The target is a type II toxin-antitoxin system toxin of the PemK/MazF family.

Target sequence: MSTNKERTGRIIIKVEKNHKGRFLKQFDIIFVDFGTGQGHEKQGKRPCIVLSNNIMNRSSSNIVVAPLTKYSNKIDKSGKAKILNTHVILSKKFYKQLPYTSIVQVEDIRSISKDRVVEWIGDLSGRDQELIHGAERFVLGL

Starting minibinder sequence: MSERQFSEFFRFNMAQIDYILAALANDDDDDDDDDDDEDDADLLRLLLSLLENMLEEFNRYFRQ

Co-folded model of the target and the binder:
């Protein structure tokens, strides 16, 4: 299937719809639909980072991801940010496809079905990959 | 916190500070009206939080 669509410079979308056979790679930024069959609250598309390695990404029906959240969810009522050692900051200045400056919550690692992946929106730069590695080591005591 | 954990905490936070400083220095595309002025204020808030975390852990670790 397809093909590449267009790279409008940023992204996105050239998801080529092998549908769920698309080529997910470690450190991709993807939108994931968390609307479970139960309709629990936290539904809707949320950006996530793929953390699983590419052998698993190719061979398993599941992938491991860390979700992103809006930076303001980590700012308290006094306007002070509360950042954990497990959080990695992704600036909208470097990731124009993100709707806002985001925090990757590496401590909230989840295994999800590839069927929940809605679209690819970019991938992490090498600097951000190193930050994710640091957060993973801290979260997992490695 | 162990010595190893402290070293990794410090290294990780230094890397994030460096990242934020790089993002703050990147204003070359601002007149493209991506309206990143709010983003700079957010970056400064995050930077302050990282610095405060490092100071707190430094004081806690080196209380002598």
């Amino acid at each position: 299937m397809s093909t590449n669509k267009e790279r409008t410079g940023r992204i996105i979308i050239k998801v080529e719809k092998n549908h769920k056979g698309r080529f997910l790679k470690q450190f991709d930024i993807i939108f994931v639909d968390f609307g479970t069959g139960q309709g629990h609250e936290k539904q809707g598309k949320r950006p996530c980072i793929v953390l699983s390695n590419n052998i698993m990404n190719r061979s398993s029906s599941n992938i491991v991801v860390a979700p992103l959240t809006k930076y303001s969810n980590k700012i308290d009522k006094s306007g002070k940010a509360k950042i954990l050692n497990t959080h990695v900051i992704l600036s909208k200045k470097f990731y124009k496809q993100l709707p806002y400056t985001s925090i990757v919550q590496v401590e909230d690692i989840r295994s999800i079905s590839k069927d929940r992946v809605v679209e690819w929106i970019g991938d992490l730069s090498g600097r951000d990959q190193e930050l994710i590695h640091g957060a993973e080591r801290f979260v997992l005591g490695l | 916190m162990s010595e190893r954990q402290f070293s990794e905490f410090f290294r990780f936070n230094m890397a994030q500070i460096d990242y934020i400083l790089a993002a703050l220095a990147n204003d070359d595309d601002d007149d493209d009206d991506d309206d990143d002025d709010e983003d700079d204020a957010d970056l400064l808030r995050l930077l302050l939080s990282l610095l405060e975390n490092m100071l707190e852990e430094f004081n806690r670790y080196f209380r002598q």

All structures and outcomes here are computed predictions, not laboratory measurements.

## Candidate 1: Ala15→Leu

Ala15, in the binder's first helix, only grazes target Leu131. The Leu form is predicted to perform on a par with the starting design, which remains the incumbent, the design each new candidate is built on. Leucine does rest against Leu131, but the added contact seems to count for little.

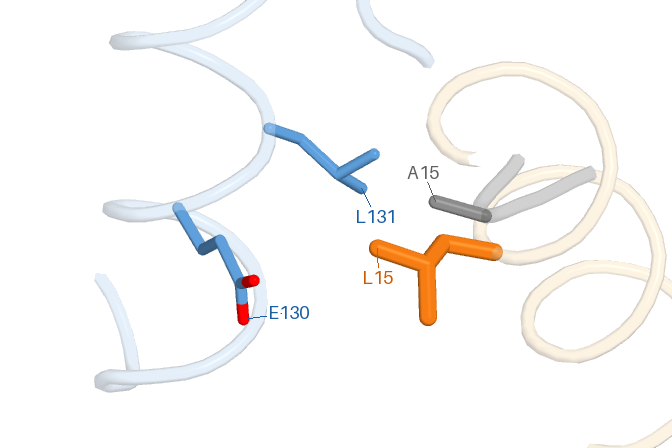
Ala15→Leu near target Glu130 and Leu131, with the old side chain gray, the new one orange and target residues blue. Each close-up shows one of several predicted models, with close polar atoms joined by dashes; the text follows the consensus of the predictions, so the two can differ.

## Candidate 2: Asp42→Leu

In the binder's second helix, Asp42 lies against target Tyr71 and hydrogen-bonds to it. The computed verdict on leucine is neutral, so aspartate stays. Leucine touches target Tyr71 and Ile75 and bonds to Tyr71 through its backbone, perhaps an even trade.

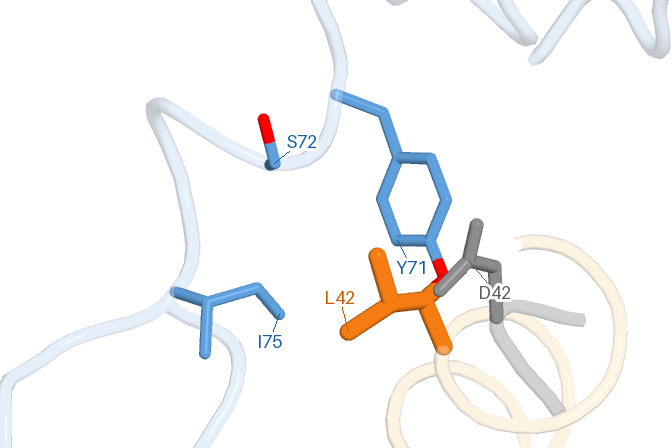
Asp42→Leu near target Tyr71, Ser72 and Ile75.

## Candidate 3: Asp36→Glu

Second-helix Asp36 leans on target Lys93. If it became glutamate, binding would probably be unaffected, and the edit is dropped. The longer acid finds no steady partner, suggesting that the original contact contributes little.

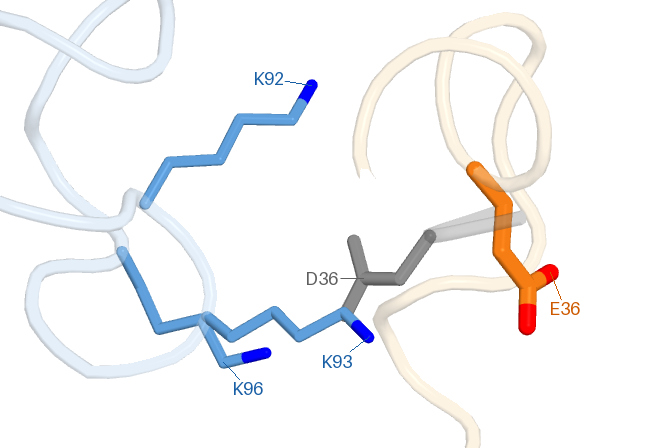
Asp36→Glu near target Lys92, Lys93 and Lys96.

## Candidate 4: Gln16→Leu

First-helix Gln16 hydrogen-bonds to the target backbone at His87 and Ile89 and sits against Ile89. The predicted outcome of leucine is a loss of binding, so glutamine stays. The complex cannot be modelled reliably, leaving no new contacts to inspect. The likely cause is that a hydrocarbon side chain cannot replace the amide's hydrogen bonds.

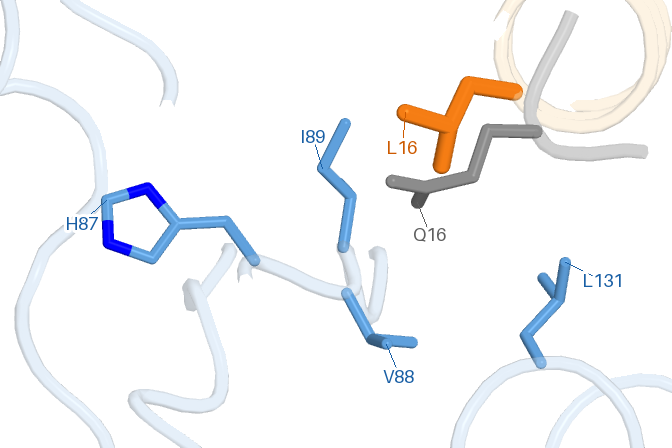
Gln16→Leu near target His87, Val88, Ile89 and Leu131.

## Candidate 5: Asp39→Glu

Consider lengthening second-helix Asp39, which hydrogen-bonds to target Thr101. The edit helps predicted binding, and this candidate becomes the incumbent. Glutamate keeps that bond, adds one to target Ser91 and rests against target Lys93. Its extra methylene probably supplies the reach. Elsewhere, binder Phe12 meets target Phe138, and the backbone of binder Asn26 bonds to Lys93.

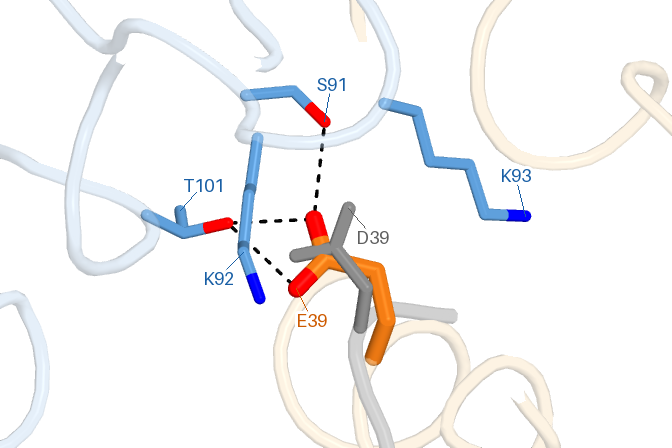
Asp39→Glu near target Ser91, Lys92, Lys93 and Thr101.

## Candidate 6: Tyr19→Arg

First-helix Tyr19 nestles among target Ile89, Leu90, Ser91, Phe94 and Arg127, bonding to the Ser91 backbone. The Arg form is predicted to outperform the incumbent and replaces it.

Arginine lies along target Phe94, Arg127 and Leu131, hydrogen-bonds to Ser125 and forms a salt bridge with Asp128. This site appears to suit a long aliphatic stem with a positive tip, enough to outweigh contacts lost at binder Phe9 and Asn26.

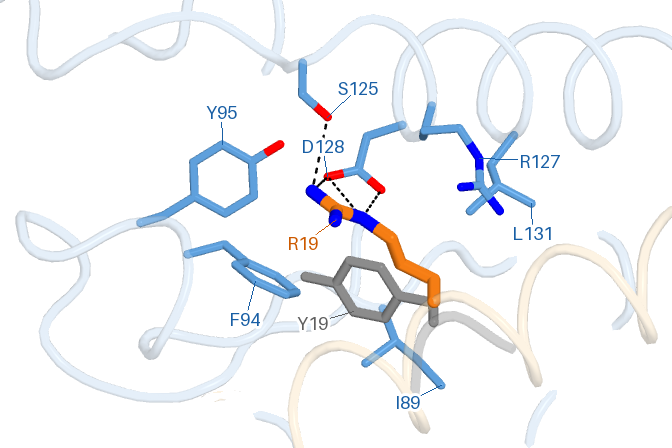
Tyr19→Arg near target Phe94, Ser125, Arg127, Asp128 and Leu131.

## Candidate 7: Leu24→Met/Asp42→Ile

First-helix Leu24 brushes target Lys93, while Asp42 still touches and bonds to target Tyr71. The computed verdict is a gain, and both edits are carried forward.

Methionine also just brushes Lys93, and isoleucine sits against Tyr71 without the hydrogen bond. Binder Leu43 shifts from target Lys93 to Ser91, and binder Asp36 picks up Lys93. A branched nonpolar group may suit the tyrosine ring, but leucine there was neutral earlier, and neither edit is tested alone, so the credit belongs to the pair.

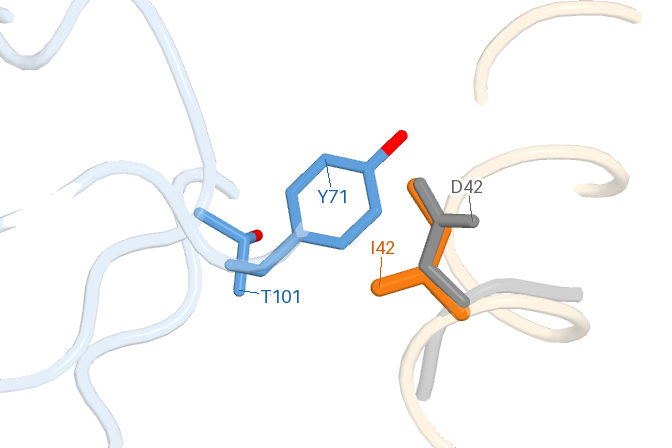
Asp42→Ile near target Tyr71 and Thr101.

## Candidate 8: Arg45→Ile

Second-helix Arg45 rests on target Ile75. With isoleucine instead, binding would probably be much the same, so the incumbent stands. The Ile75 contact survives, which suggests that it depends on carbon surface more than charge.

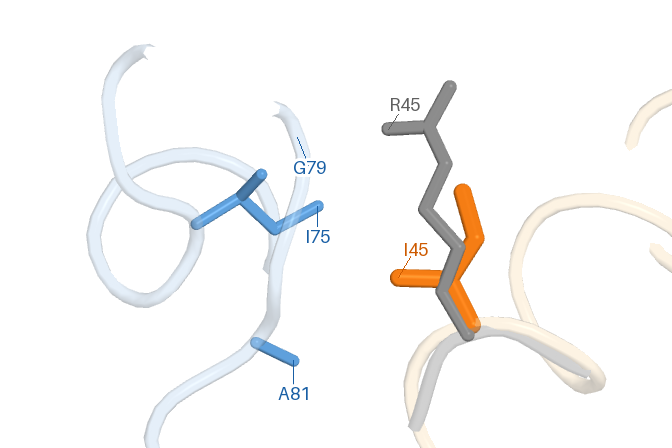
Arg45→Ile near target Ile75, Gly79 and Ala81.

## Candidate 9: Asp28→Gln

Asp28, in the binder's loop, forms a salt bridge with target Lys96. The expected outcome of glutamine is no real change in binding, and it is not kept. It has no lasting target contact, though binder Glu39 now touches target Lys92. The bridge may be too exposed to water to be worth much.

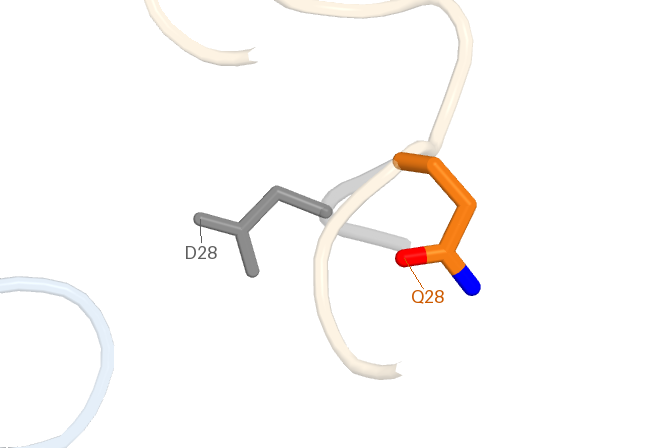
Asp28→Gln with the old binder laid onto the new pose and no target residue close enough to draw.

## Candidate 10: Asp36→Asn/Ser49→Gly

Take two second-helix residues together: Asp36 leans on target Lys93, and Ser49 fits against target Ala81 and Ile83, bonding to their backbones. The edits leave predicted binding about the same and are set aside. Asparagine hardly reaches Lys93, and glycine only skims Ala81. A new contact between binder Ile42 and target Thr101 might compensate, or the lost contacts may be minor.

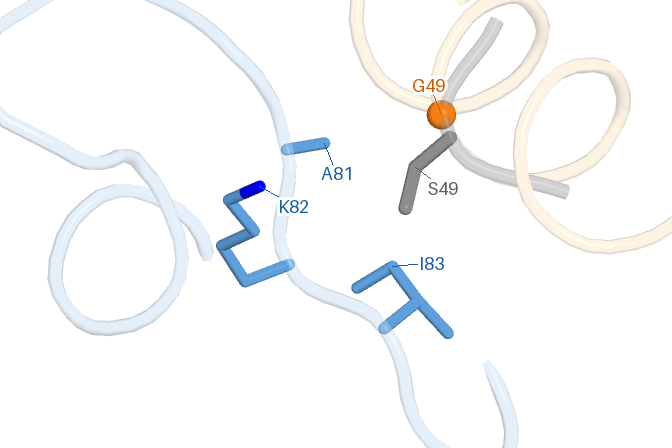
Ser49→Gly, from the paired edit, near target Ala81, Lys82 and Ile83.

## Candidate 11: Ser49→Gly

Here Ser49, with its bonds to target Ala81 and Ile83, changes alone. The Gly form is predicted to match the incumbent, which stays. Glycine again only skims Ala81, this time with no gain elsewhere, so serine's hydrogen bonds appear dispensable.

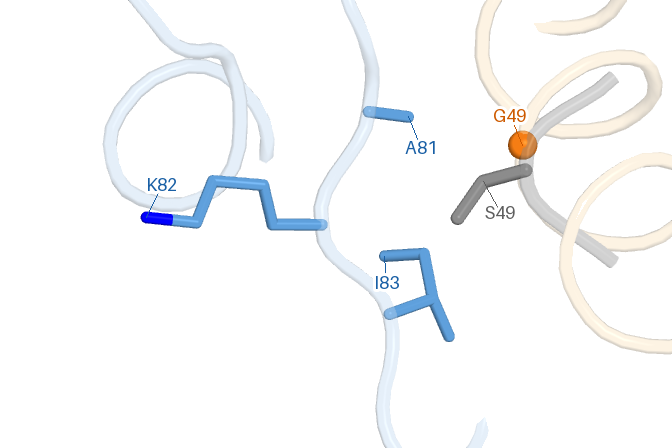
Ser49→Gly alone, near target Ala81, Lys82 and Ile83.

## Candidate 12: Ala15→Gly

Binder Ala15 now lightly touches target Arg127 and Leu131. The computed verdict on glycine is neutral, and alanine remains. Glycine still grazes Leu131. Binder Phe12 gains target Val88, while binder Gln16, Asp36 and Leu43 shed some packing. With larger and smaller residues both tolerated, position 15 probably carries little load.

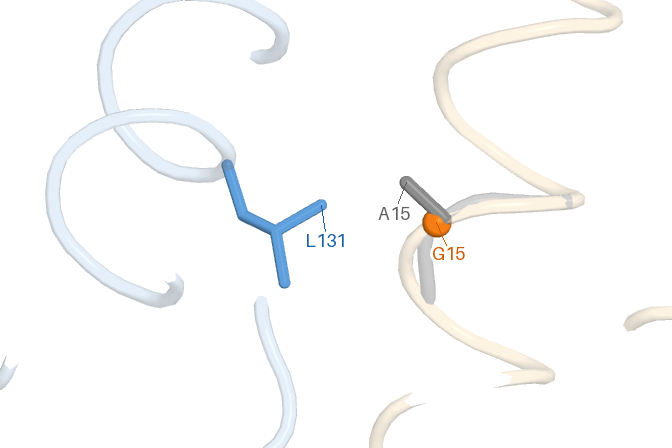
Ala15→Gly near target Leu131.

## Candidate 13: Arg19→Tyr

Binder Arg19 engages target Ser125 and Asp128 and lies along Phe94, Arg127 and Leu131. If tyrosine were restored, binding would probably be severely compromised, so arginine stays.

Tyrosine recovers its former contacts but lacks the Ser125 bond and the Asp128 salt bridge, supporting the inference that these matter. The contacts do not clearly explain why this loss exceeds the earlier gain.

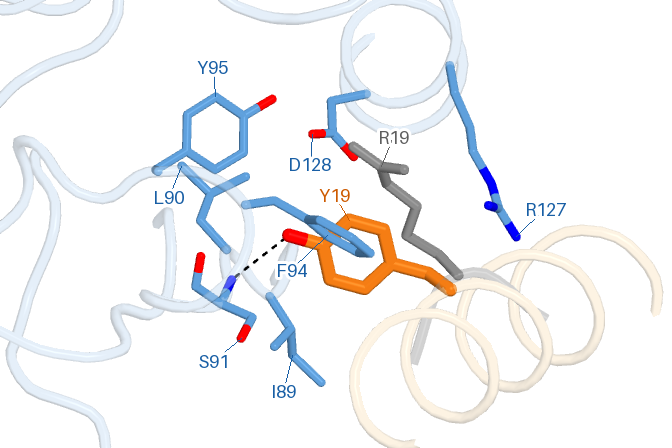
Arg19→Tyr near target Ile89, Ser91, Phe94, Arg127 and Asp128.

## Candidate 14: Glu52→Asp

Second-helix Glu52 forms a salt bridge with target Lys80. The modelled outcome of shortening it is no real change in binding, and the incumbent holds. Aspartate scarcely reaches Lys80, and the bridge from binder Asp18 to target Arg127 also disappears. Both charge pairs seem expendable.

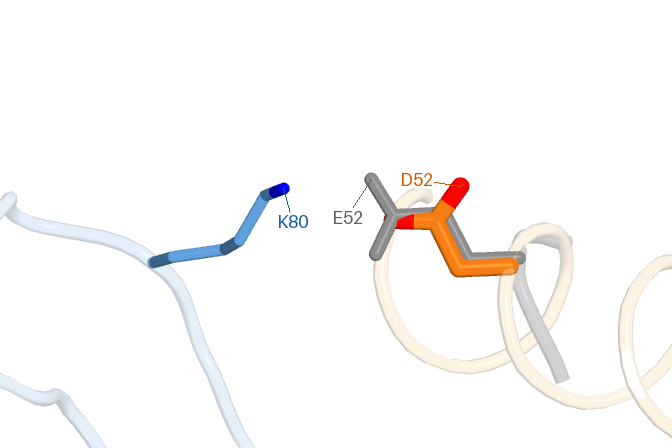
Glu52→Asp near target Lys80.

## Candidate 15: Leu43→Met

Turn to second-helix Leu43, which sits against target Ser91. Methionine makes little difference to predicted binding and is not adopted. It touches target Thr101 as well as Ser91, and binder Ile20 meets target Ile89. The cost of ordering a more flexible side chain may offset the extra packing.

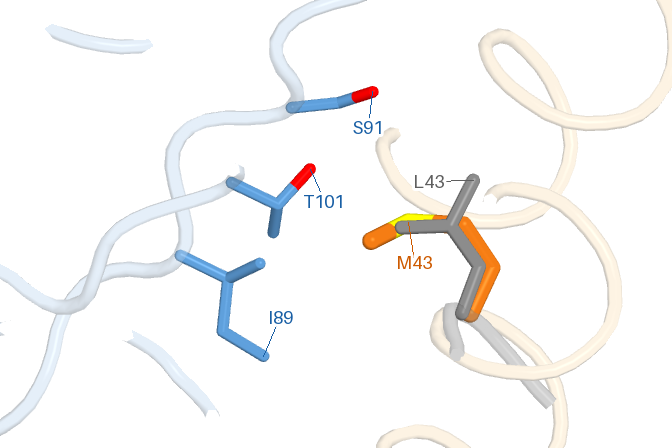
Leu43→Met near target Ile89, Ser91 and Thr101.

## Candidate 16: Phe9→Tyr

First-helix Phe9 contacts target Asn85 and Phe138. The Tyr form is expected to perform about as well as the incumbent, which is retained. Tyrosine keeps Asn85 but loses Phe138, suggesting that this particular aromatic pairing is not essential.

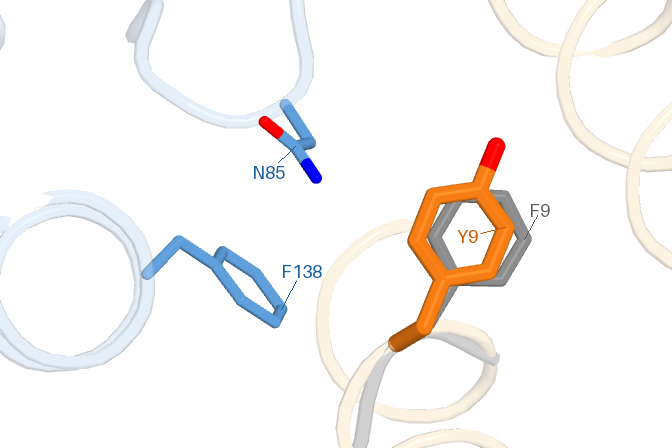
Phe9→Tyr near target Asn85 and Phe138.

## Candidate 17: Ala15→Gly/Asn26→Tyr

Binder Ala15 grazes target Arg127 and Leu131, and loop residue Asn26 bonds through its own backbone to target Lys93. The computed verdict is neutral, so neither edit is kept. Glycine just brushes Leu131, while tyrosine trades the bond for packing against target Lys93 and Phe94. Since Ala15→Gly alone is also neutral, that trade is probably about even.

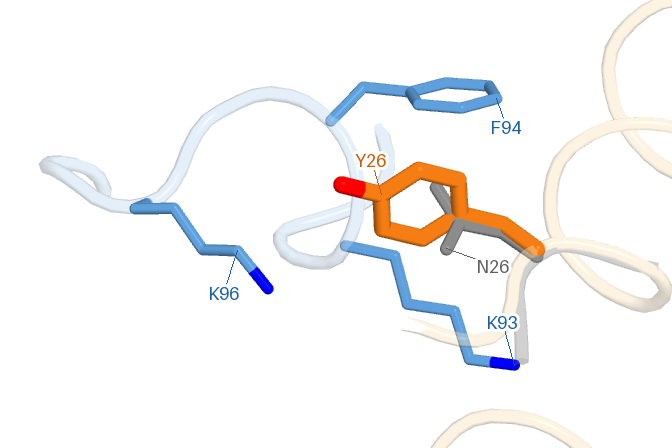
Asn26→Tyr near target Lys93, Phe94 and Lys96.

## What the target wants

The best design is candidate 7, carrying Tyr19→Arg/Leu24→Met/Asp39→Glu/Asp42→Ile. It is predicted to bind far better than the start, with a confidently modelled interface.

Final sequence: MSERQFSEFFRFNMAQIDRILAAMANDDDDDDDDDDDEEDAILLRLLLSLLENMLEEFNRYFRQ

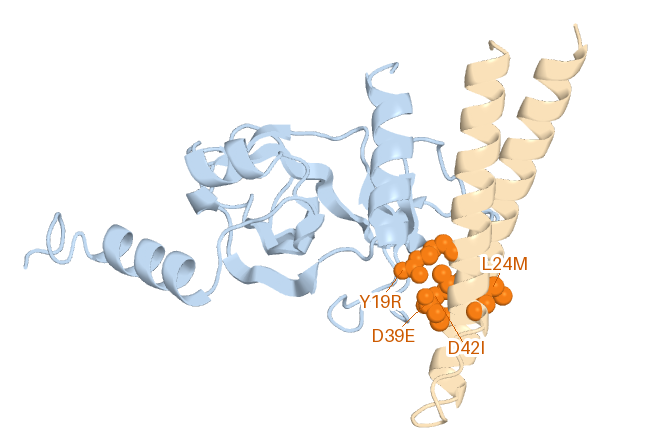
The final complex, with the target pale blue, the binder pale orange and side chains that differ from the start as orange spheres.

The predictions favor three binder side chains most clearly: arginine at 19 to reach target Ser125 and Asp128, glutamine at 16 to bond with the target backbone at His87 and Ile89, and glutamate at 39 to span target Ser91 and Thr101. Binder Met24 and Ile42 are favored as a pair.

Nonpolar packing accompanies these bonds. Binder Phe12 lies against the target helix bearing Leu131 and Phe138, and binder Leu46 and Leu50 meet target Ile83, although no edit tests their importance.

The predictions argue against leucine at binder position 16 and, most strongly, against returning to tyrosine at 19. The edits tried at 9, 15, 26, 28, 36, 43, 45, 49 and 52 are tolerated without benefit, so simply adding contacts is not enough to improve predicted binding.